Interviewer: The target is an L7Ae family ribosomal protein from Heliobacteriaceae: MVTDKVHGLLGLARRAGKIAAGDSAVEANLKKQKVFLLLFTEDASAGVVQKYSHWCGDLGIPTVTYGQKEVIGQAIGLSPRTLVAVLDEGFAKAIHKAVHETTAESGQILRR

The starting nanobody, numbered sequentially along its chain, is: EVQLVESGGGLVQAGGSLRLSCVASGIILKNARMAWYRQPPGNERDWVATINGRLILYADSVKGRFTVSRDNAKNTLYLQMNSLEPEDTATYYCWDGSNKIWGQGTLVTVSS

Co-folded model of the target and the binder:
Amino acid sequence: MVTDKVHGLLGLARRAGKIAAGDSAVEANLKKQKVFLLLFTEDASAGVVQKYSHWCGDLGIPTVTYGQKEVIGQAIGLSPRTLVAVLDEGFAKAIHKAVHETTAESGQILRR
Amino acid sequence: EVQLVESGGGLVQAGGSLRLSCVASGIILKNARMAWYRQPPGNERDWVATINGRLILYADSVKGRFTVSRDNAKNTLYLQMNSLEPEDTATYYCWDGSNKIWGQGTLVTVSS
Repeated sequence: MVTDKVHGLLGLARRAGKIAAGDSAVEANLKKQKVFLLLFTEDASAGVVQKYSHWCGDLGIPTVTYGQKEVIGQAIGLSPRTLVAVLDEGFAKAIHKAVHETTAESGQILRR
Repeated sequence: EVQLVESGGGLVQAGGSLRLSCVASGIILKNARMAWYRQPPGNERDWVATINGRLILYADSVKGRFTVSRDNAKNTLYLQMNSLEPEDTATYYCWDGSNKIWGQGTLVTVSS
């Protein structure tokens, strides 16, 4: 399914050549200082999240957690991915905003 | 275990200022997506501001009046609130979007 706003923006970024997905590609782009946003899926391992959150924290790169690996992979035209780097500042801001809007509207934050 | 403790709330006259603090333990704040939310009496929780790496975002209703910042040495998140209005009255919550942990809240009451 690619009907949600986050998946749609990821697909657009992929077609614009502004996505790196998976461990090796993300590491390479972090080292080249080309990453403007790092996305973890909800099903990423704790070790992966800790490693890349620390790396991004040192570089000042925003991180988000969103979606499941199968659907995120489909949104960017790839097999399942738990780790996706956004390589463009404009797309990164739009995707970050979309994740925030989706999470803030969930009703899981503080009901009752 | 991750814990967030807000403080600095109180009663203030319209036009006044307050600074809220959120002291974190069990996480490194700079590695996390952190936010402030507020819940006006009888209403749903509303997003106020986010700090995520170098990215800082504000809700339109507080832009220009509120400033979010963090002190990494003290592992503390701040919300400086200026030009306060009665509609800013709410319980303010610190949120760690990376671990999905809420603080207990601090009440801000703005009198006219």

All structures and binding outcomes here come from computation, not measurement.

What comes of changing the binder's N to S at position 52 and L to Y at position 55?

Designer: N52 hydrogen-bonds to the target's H96 and T63 backbone and rests on P62, while L55 lies against target P62, K93 and H96. Predicted affinity is far lower, with no reliable pose. Either substitution could be responsible.

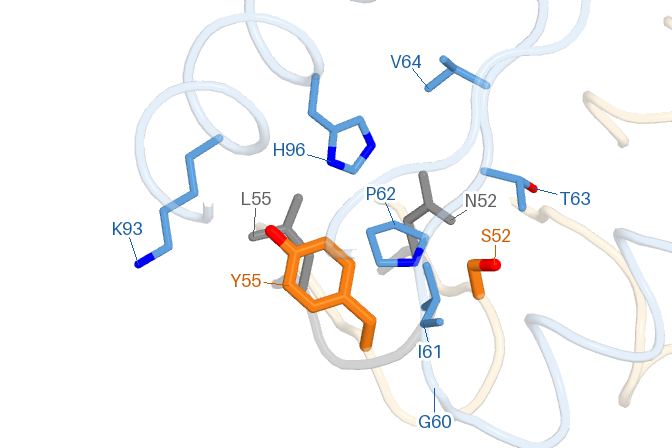
N to S at position 52 and L to Y at position 55, with old side chains gray, new ones orange, and target residues including P62 and H96 blue. Only one of the repeated predictions is pictured each time, with dashes for its possible hydrogen bonds; the text follows the consensus of the predictions, so the two can differ.

Interviewer: And T to R at position 50?

Designer: T50 only grazes target H96 and H100. The design scores far below the parent, meaning the best design so far, and has no convincing placement. Arginine may be too long for this space.

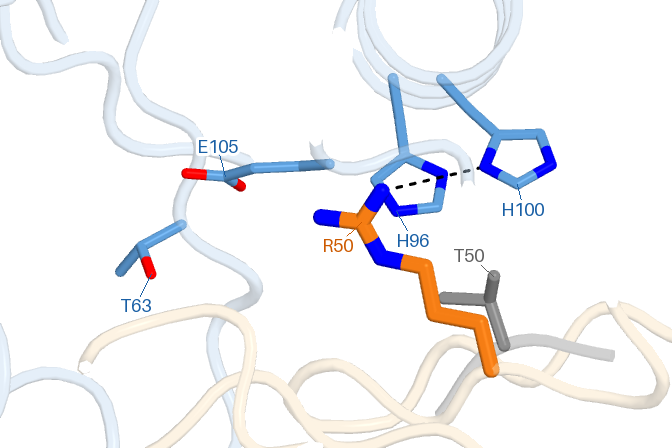
T to R at position 50, near target H96 and H100.

Interviewer: What about R to G at position 54?

Designer: R54 hydrogen-bonds to the target's L59 backbone and pairs backbone to backbone with G60. The substitution is predicted to be strongly deleterious, leaving the pose uncertain. Glycine may make the loop too flexible to hold that pairing.

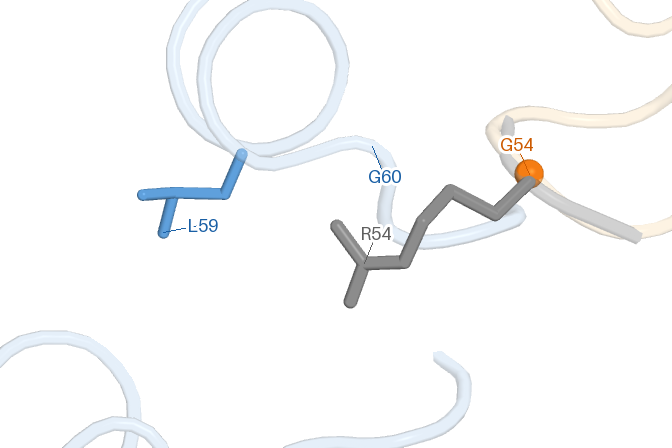
R to G at position 54, overlaid on the parent's pose by target L59 and G60.

Interviewer: L to G at position 57?

Designer: Binder L57 just brushes target H96. Even so, predicted affinity is much lower and no clear pose emerges. That faint contact doesn't explain the loss; leucine may help shape the binder's CDR2 loop.

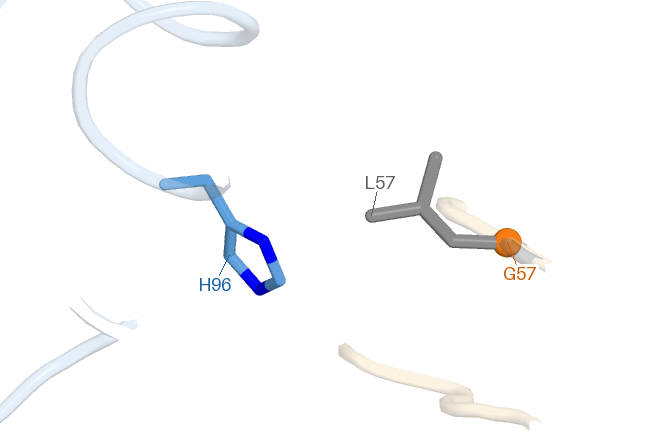
L to G at position 57, overlaid on the parent's pose by target H96.

Interviewer: How does G to L at position 53 fare?

Designer: G53 lightly touches target G60, I61 and P62. This design scores far below the parent, without a dependable pose. There may be no room for leucine, or the turn may need glycine's backbone freedom.

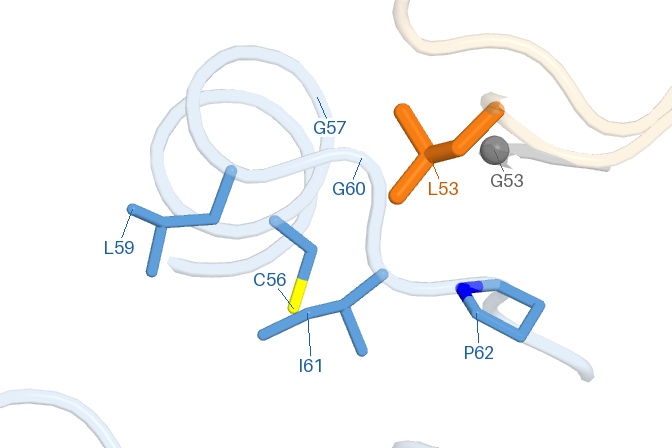
G to L at position 53, overlaid on the parent's pose by target G60, I61 and P62.

Interviewer: And R to Y at position 33?

Designer: R33, in CDR1, skims target T63, V64 and H96. Predicted affinity is higher, and this becomes the parent. Y33 packs against target V64, H96 and H100, and its flat ring probably suits them better than a flexible, charged chain. The pose shifts: binder N31 gains a hydrogen bond to the target's G57 backbone and binder Y37 gains one to target H100, while binder K30 loses its salt bridge with target D58.

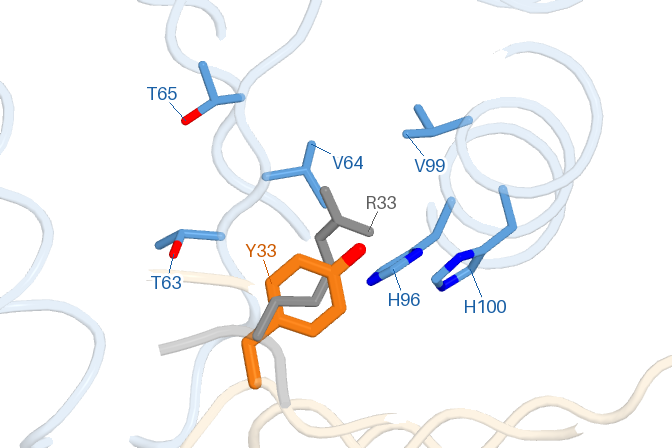
R to Y at position 33, near target V64, H96 and H100.

Interviewer: What about Y to G at position 33?

Designer: That removes the ring lying on target V64, H96 and H100, and the design scores below the parent. G33 hardly reaches target T63, and the pose shifts, costing binder N31 its hydrogen bond. The ring's packing therefore seems to matter.

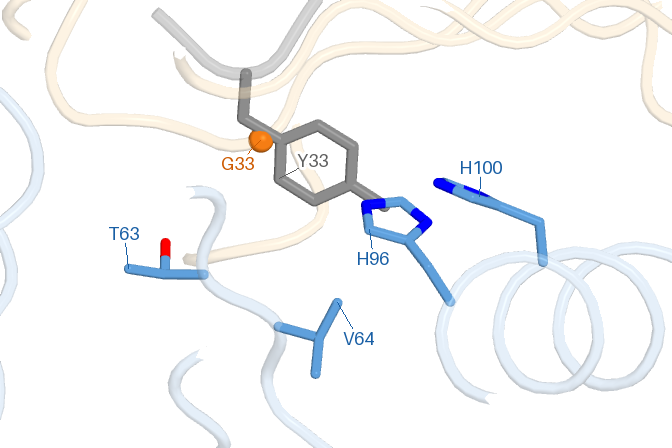
Y to G at position 33, near target T63, V64, H96 and H100.

Interviewer: Y to R at position 33, with N to E at position 52?

Designer: Both old residues touch target H96, and N52 also bonds to the target's T63 backbone. Predicted affinity is far lower, with no trustworthy pose. This is the starting sequence with only E52 changed, which suggests that glutamate's length or charge fits poorly.

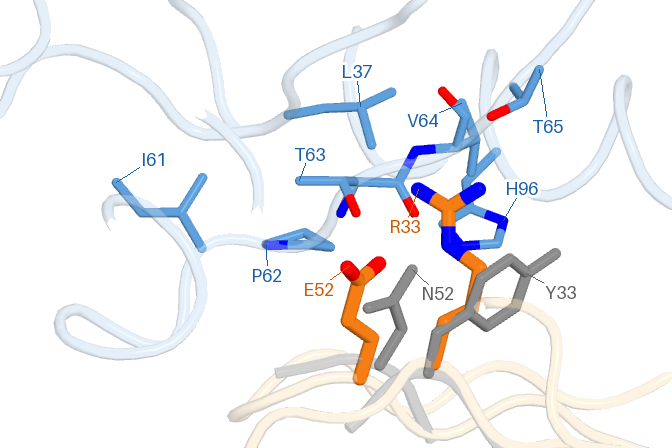
Y to R at position 33 and N to E at position 52, overlaid on the parent's pose by target T63 and H96.

Interviewer: How about N to D at position 31 and L to V at position 57?

Designer: N31 bonds to the target's G57 backbone and touches G60; binder L57 now rests on target K93, H96 and K97. The pair is predicted to be neutral, so the parent stays. V57 keeps both lysine contacts, D31 only grazes target G60, and binder R54 loses its hydrogen bonds. A smaller hydrophobic residue seems tolerable at 57.

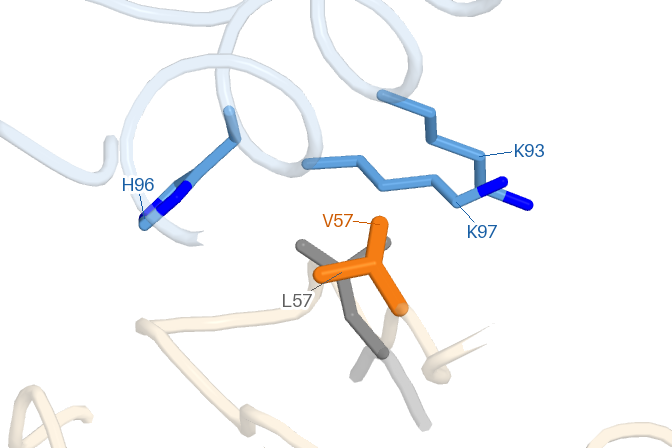
L to V at position 57, near target K93, H96 and K97.

Interviewer: And N to D at position 52?

Designer: N52 sits against target P62, bonding to the T63 backbone and H96. The design scores far below the parent and cannot be placed reliably. Aspartate is similar in size, but it is charged and lacks the amide's hydrogen-bond donor, which this site probably needs.

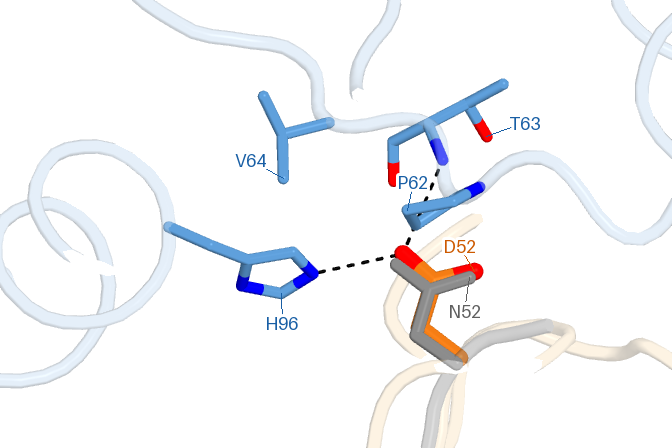
N to D at position 52, near target P62, T63 and H96.

Interviewer: What of Y to R at position 33 with L to D at position 55?

Designer: Y33 covers target V64, H96 and H100, and L55 covers target P62, K93 and H96. The pair is predicted to be strongly deleterious, with no settled pose. Only D55 differs from the starting sequence, so that patch likely prefers a nonpolar partner.

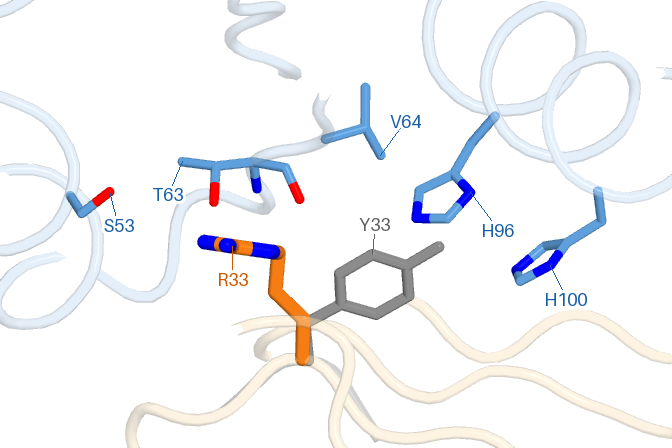
Y to R at position 33, overlaid on the parent's pose by target V64, H96 and H100.

Interviewer: G to L at position 53, plus Y to L at position 58?

Designer: G53 brushes target G60, and Y58 brushes target K97. Predicted affinity is much lower, and the pose is unresolved. L53 alone did the same earlier, so this says little about position 58.

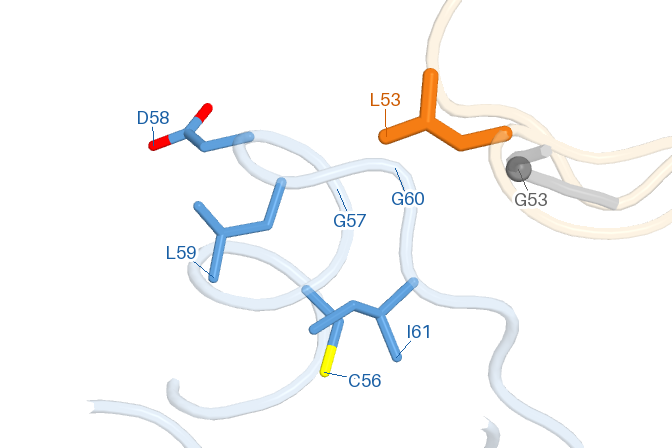
G to L at position 53, overlaid on the parent's pose by target G57 and G60.

Interviewer: What about N to Q at position 52?

Designer: N52 links the target's T63 backbone and H96. The design scores far below the parent, with no credible pose. Glutamine keeps the amide but adds a carbon, so reach appears to matter as well as chemistry.

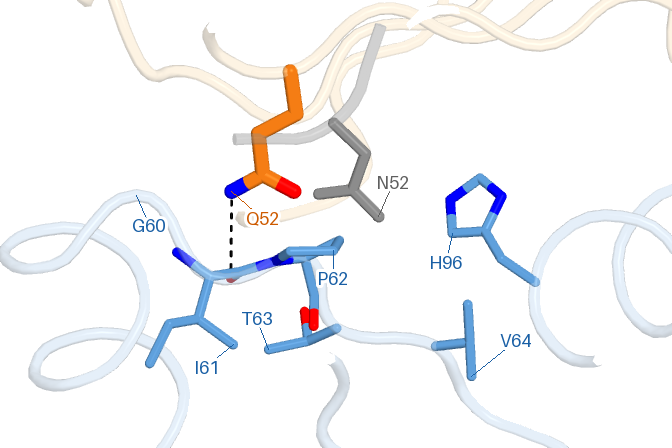
N to Q at position 52, near target P62, T63 and H96.

Interviewer: And L to R at position 57?

Designer: L57 lies along the target helix at K93, H96 and K97. Predicted affinity is far lower, and placement is uncertain. Arginine's positive charge is plausibly repelled by the lysines.

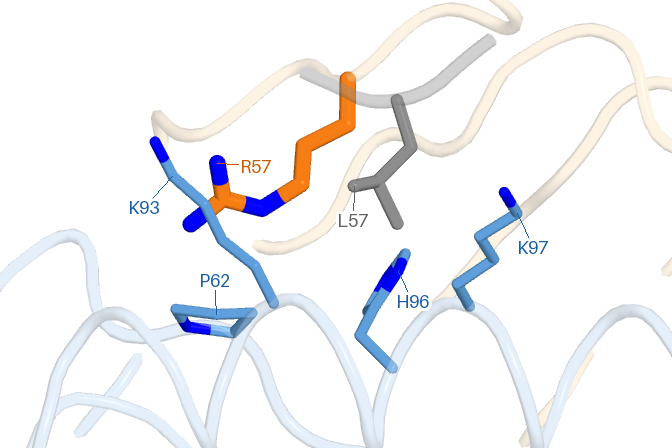
L to R at position 57, near target K93, H96 and K97.

Interviewer: Y to S at position 33, with G to Y at position 53?

Designer: Y33 rests on target V64, H96 and H100, while G53 skims target G60. Together the substitutions are predicted to be strongly deleterious, yielding no firm pose. Lost packing and a crowded turn could both contribute.

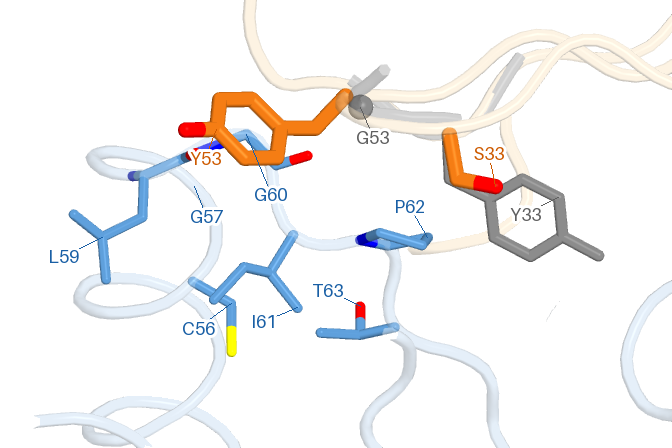
Y to S at position 33 and G to Y at position 53, overlaid on the parent's pose by target G60 and T63.

Interviewer: How does A to G at position 32 fare?

Designer: A32 makes no consistent contact with the target. The substitution is predicted to be beneficial and is carried forward. G32 makes none either, but binder Y37 now bonds to the target's H100 backbone and touches T103. Binder N31 moves its packing from target G60 to G57, and Y33 loses its packing on target H100. The effect looks indirect, perhaps letting CDR1 settle differently.

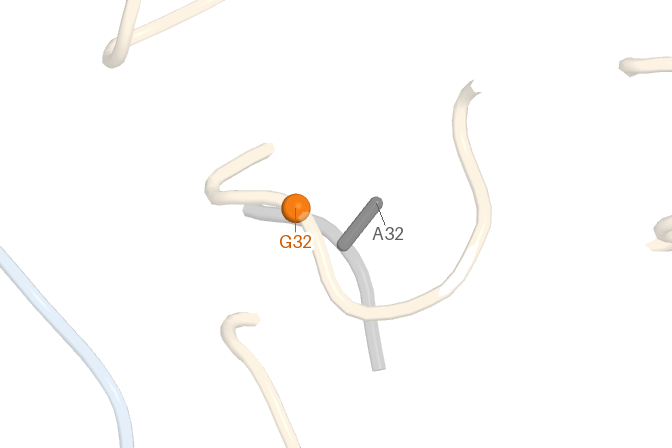
A to G at position 32, with no target residue close enough to draw.

Interviewer: And N to S at position 31 with R to N at position 54?

Designer: N31 bonds to the target backbone at G57, and R54 does so at L59 and G60. The design scores above the parent and replaces it. S31 keeps the G57 bond, and N54 keeps the G60 pairing but loses the L59 bond. Compact polar residues may fit better here, though the contacts don't explain the gain and neither substitution can be credited alone.

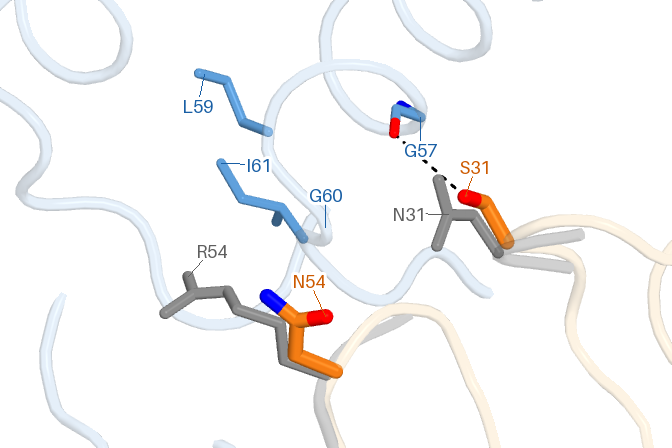
R to N at position 54 and N to S at position 31, near target G57, L59 and G60.

Interviewer: Which design is best overall?

Designer: The one carrying S31, G32, Y33 and N54, whose predicted affinity is far higher than the start's, with a confidently modelled interface: EVQLVESGGGLVQAGGSLRLSCVASGIILKSGYMAWYRQPPGNERDWVATINGNLILYADSVKGRFTVSRDNAKNTLYLQMNSLEPEDTATYYCWDGSNKIWGQGTLVTVSS

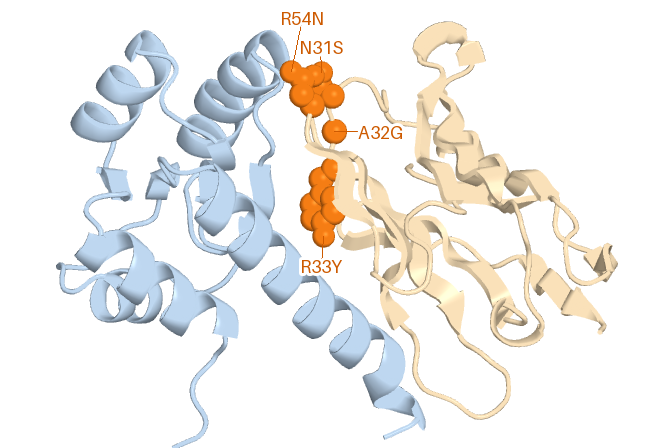
The final complex, with the target pale blue, the binder pale orange and side chains differing from the start as orange spheres.

Interviewer: What does this target want from a binder?

Designer: The predictions favor a precisely fitted CDR2: asparagine at 52 to bond with the target's T63 backbone and H96, glycine at 53, and aliphatic side chains at 55 and 57 against target P62, K93, H96 and K97. They also favor tyrosine at 33 over target V64 and H96, glycine at 32, and, as a pair, small polar residues at 31 and 54 meeting the target backbone. Binder Y37, W47, W95 and W102 add packing along the target helix, and binder K100 forms a salt bridge with target E42, though none of these is varied.

In the binder, the predictions argue against lengthening or charging residue 52, arginine at 50 or 57, bulk at 53, aspartate at 55, and glycine at 33, 54 or 57.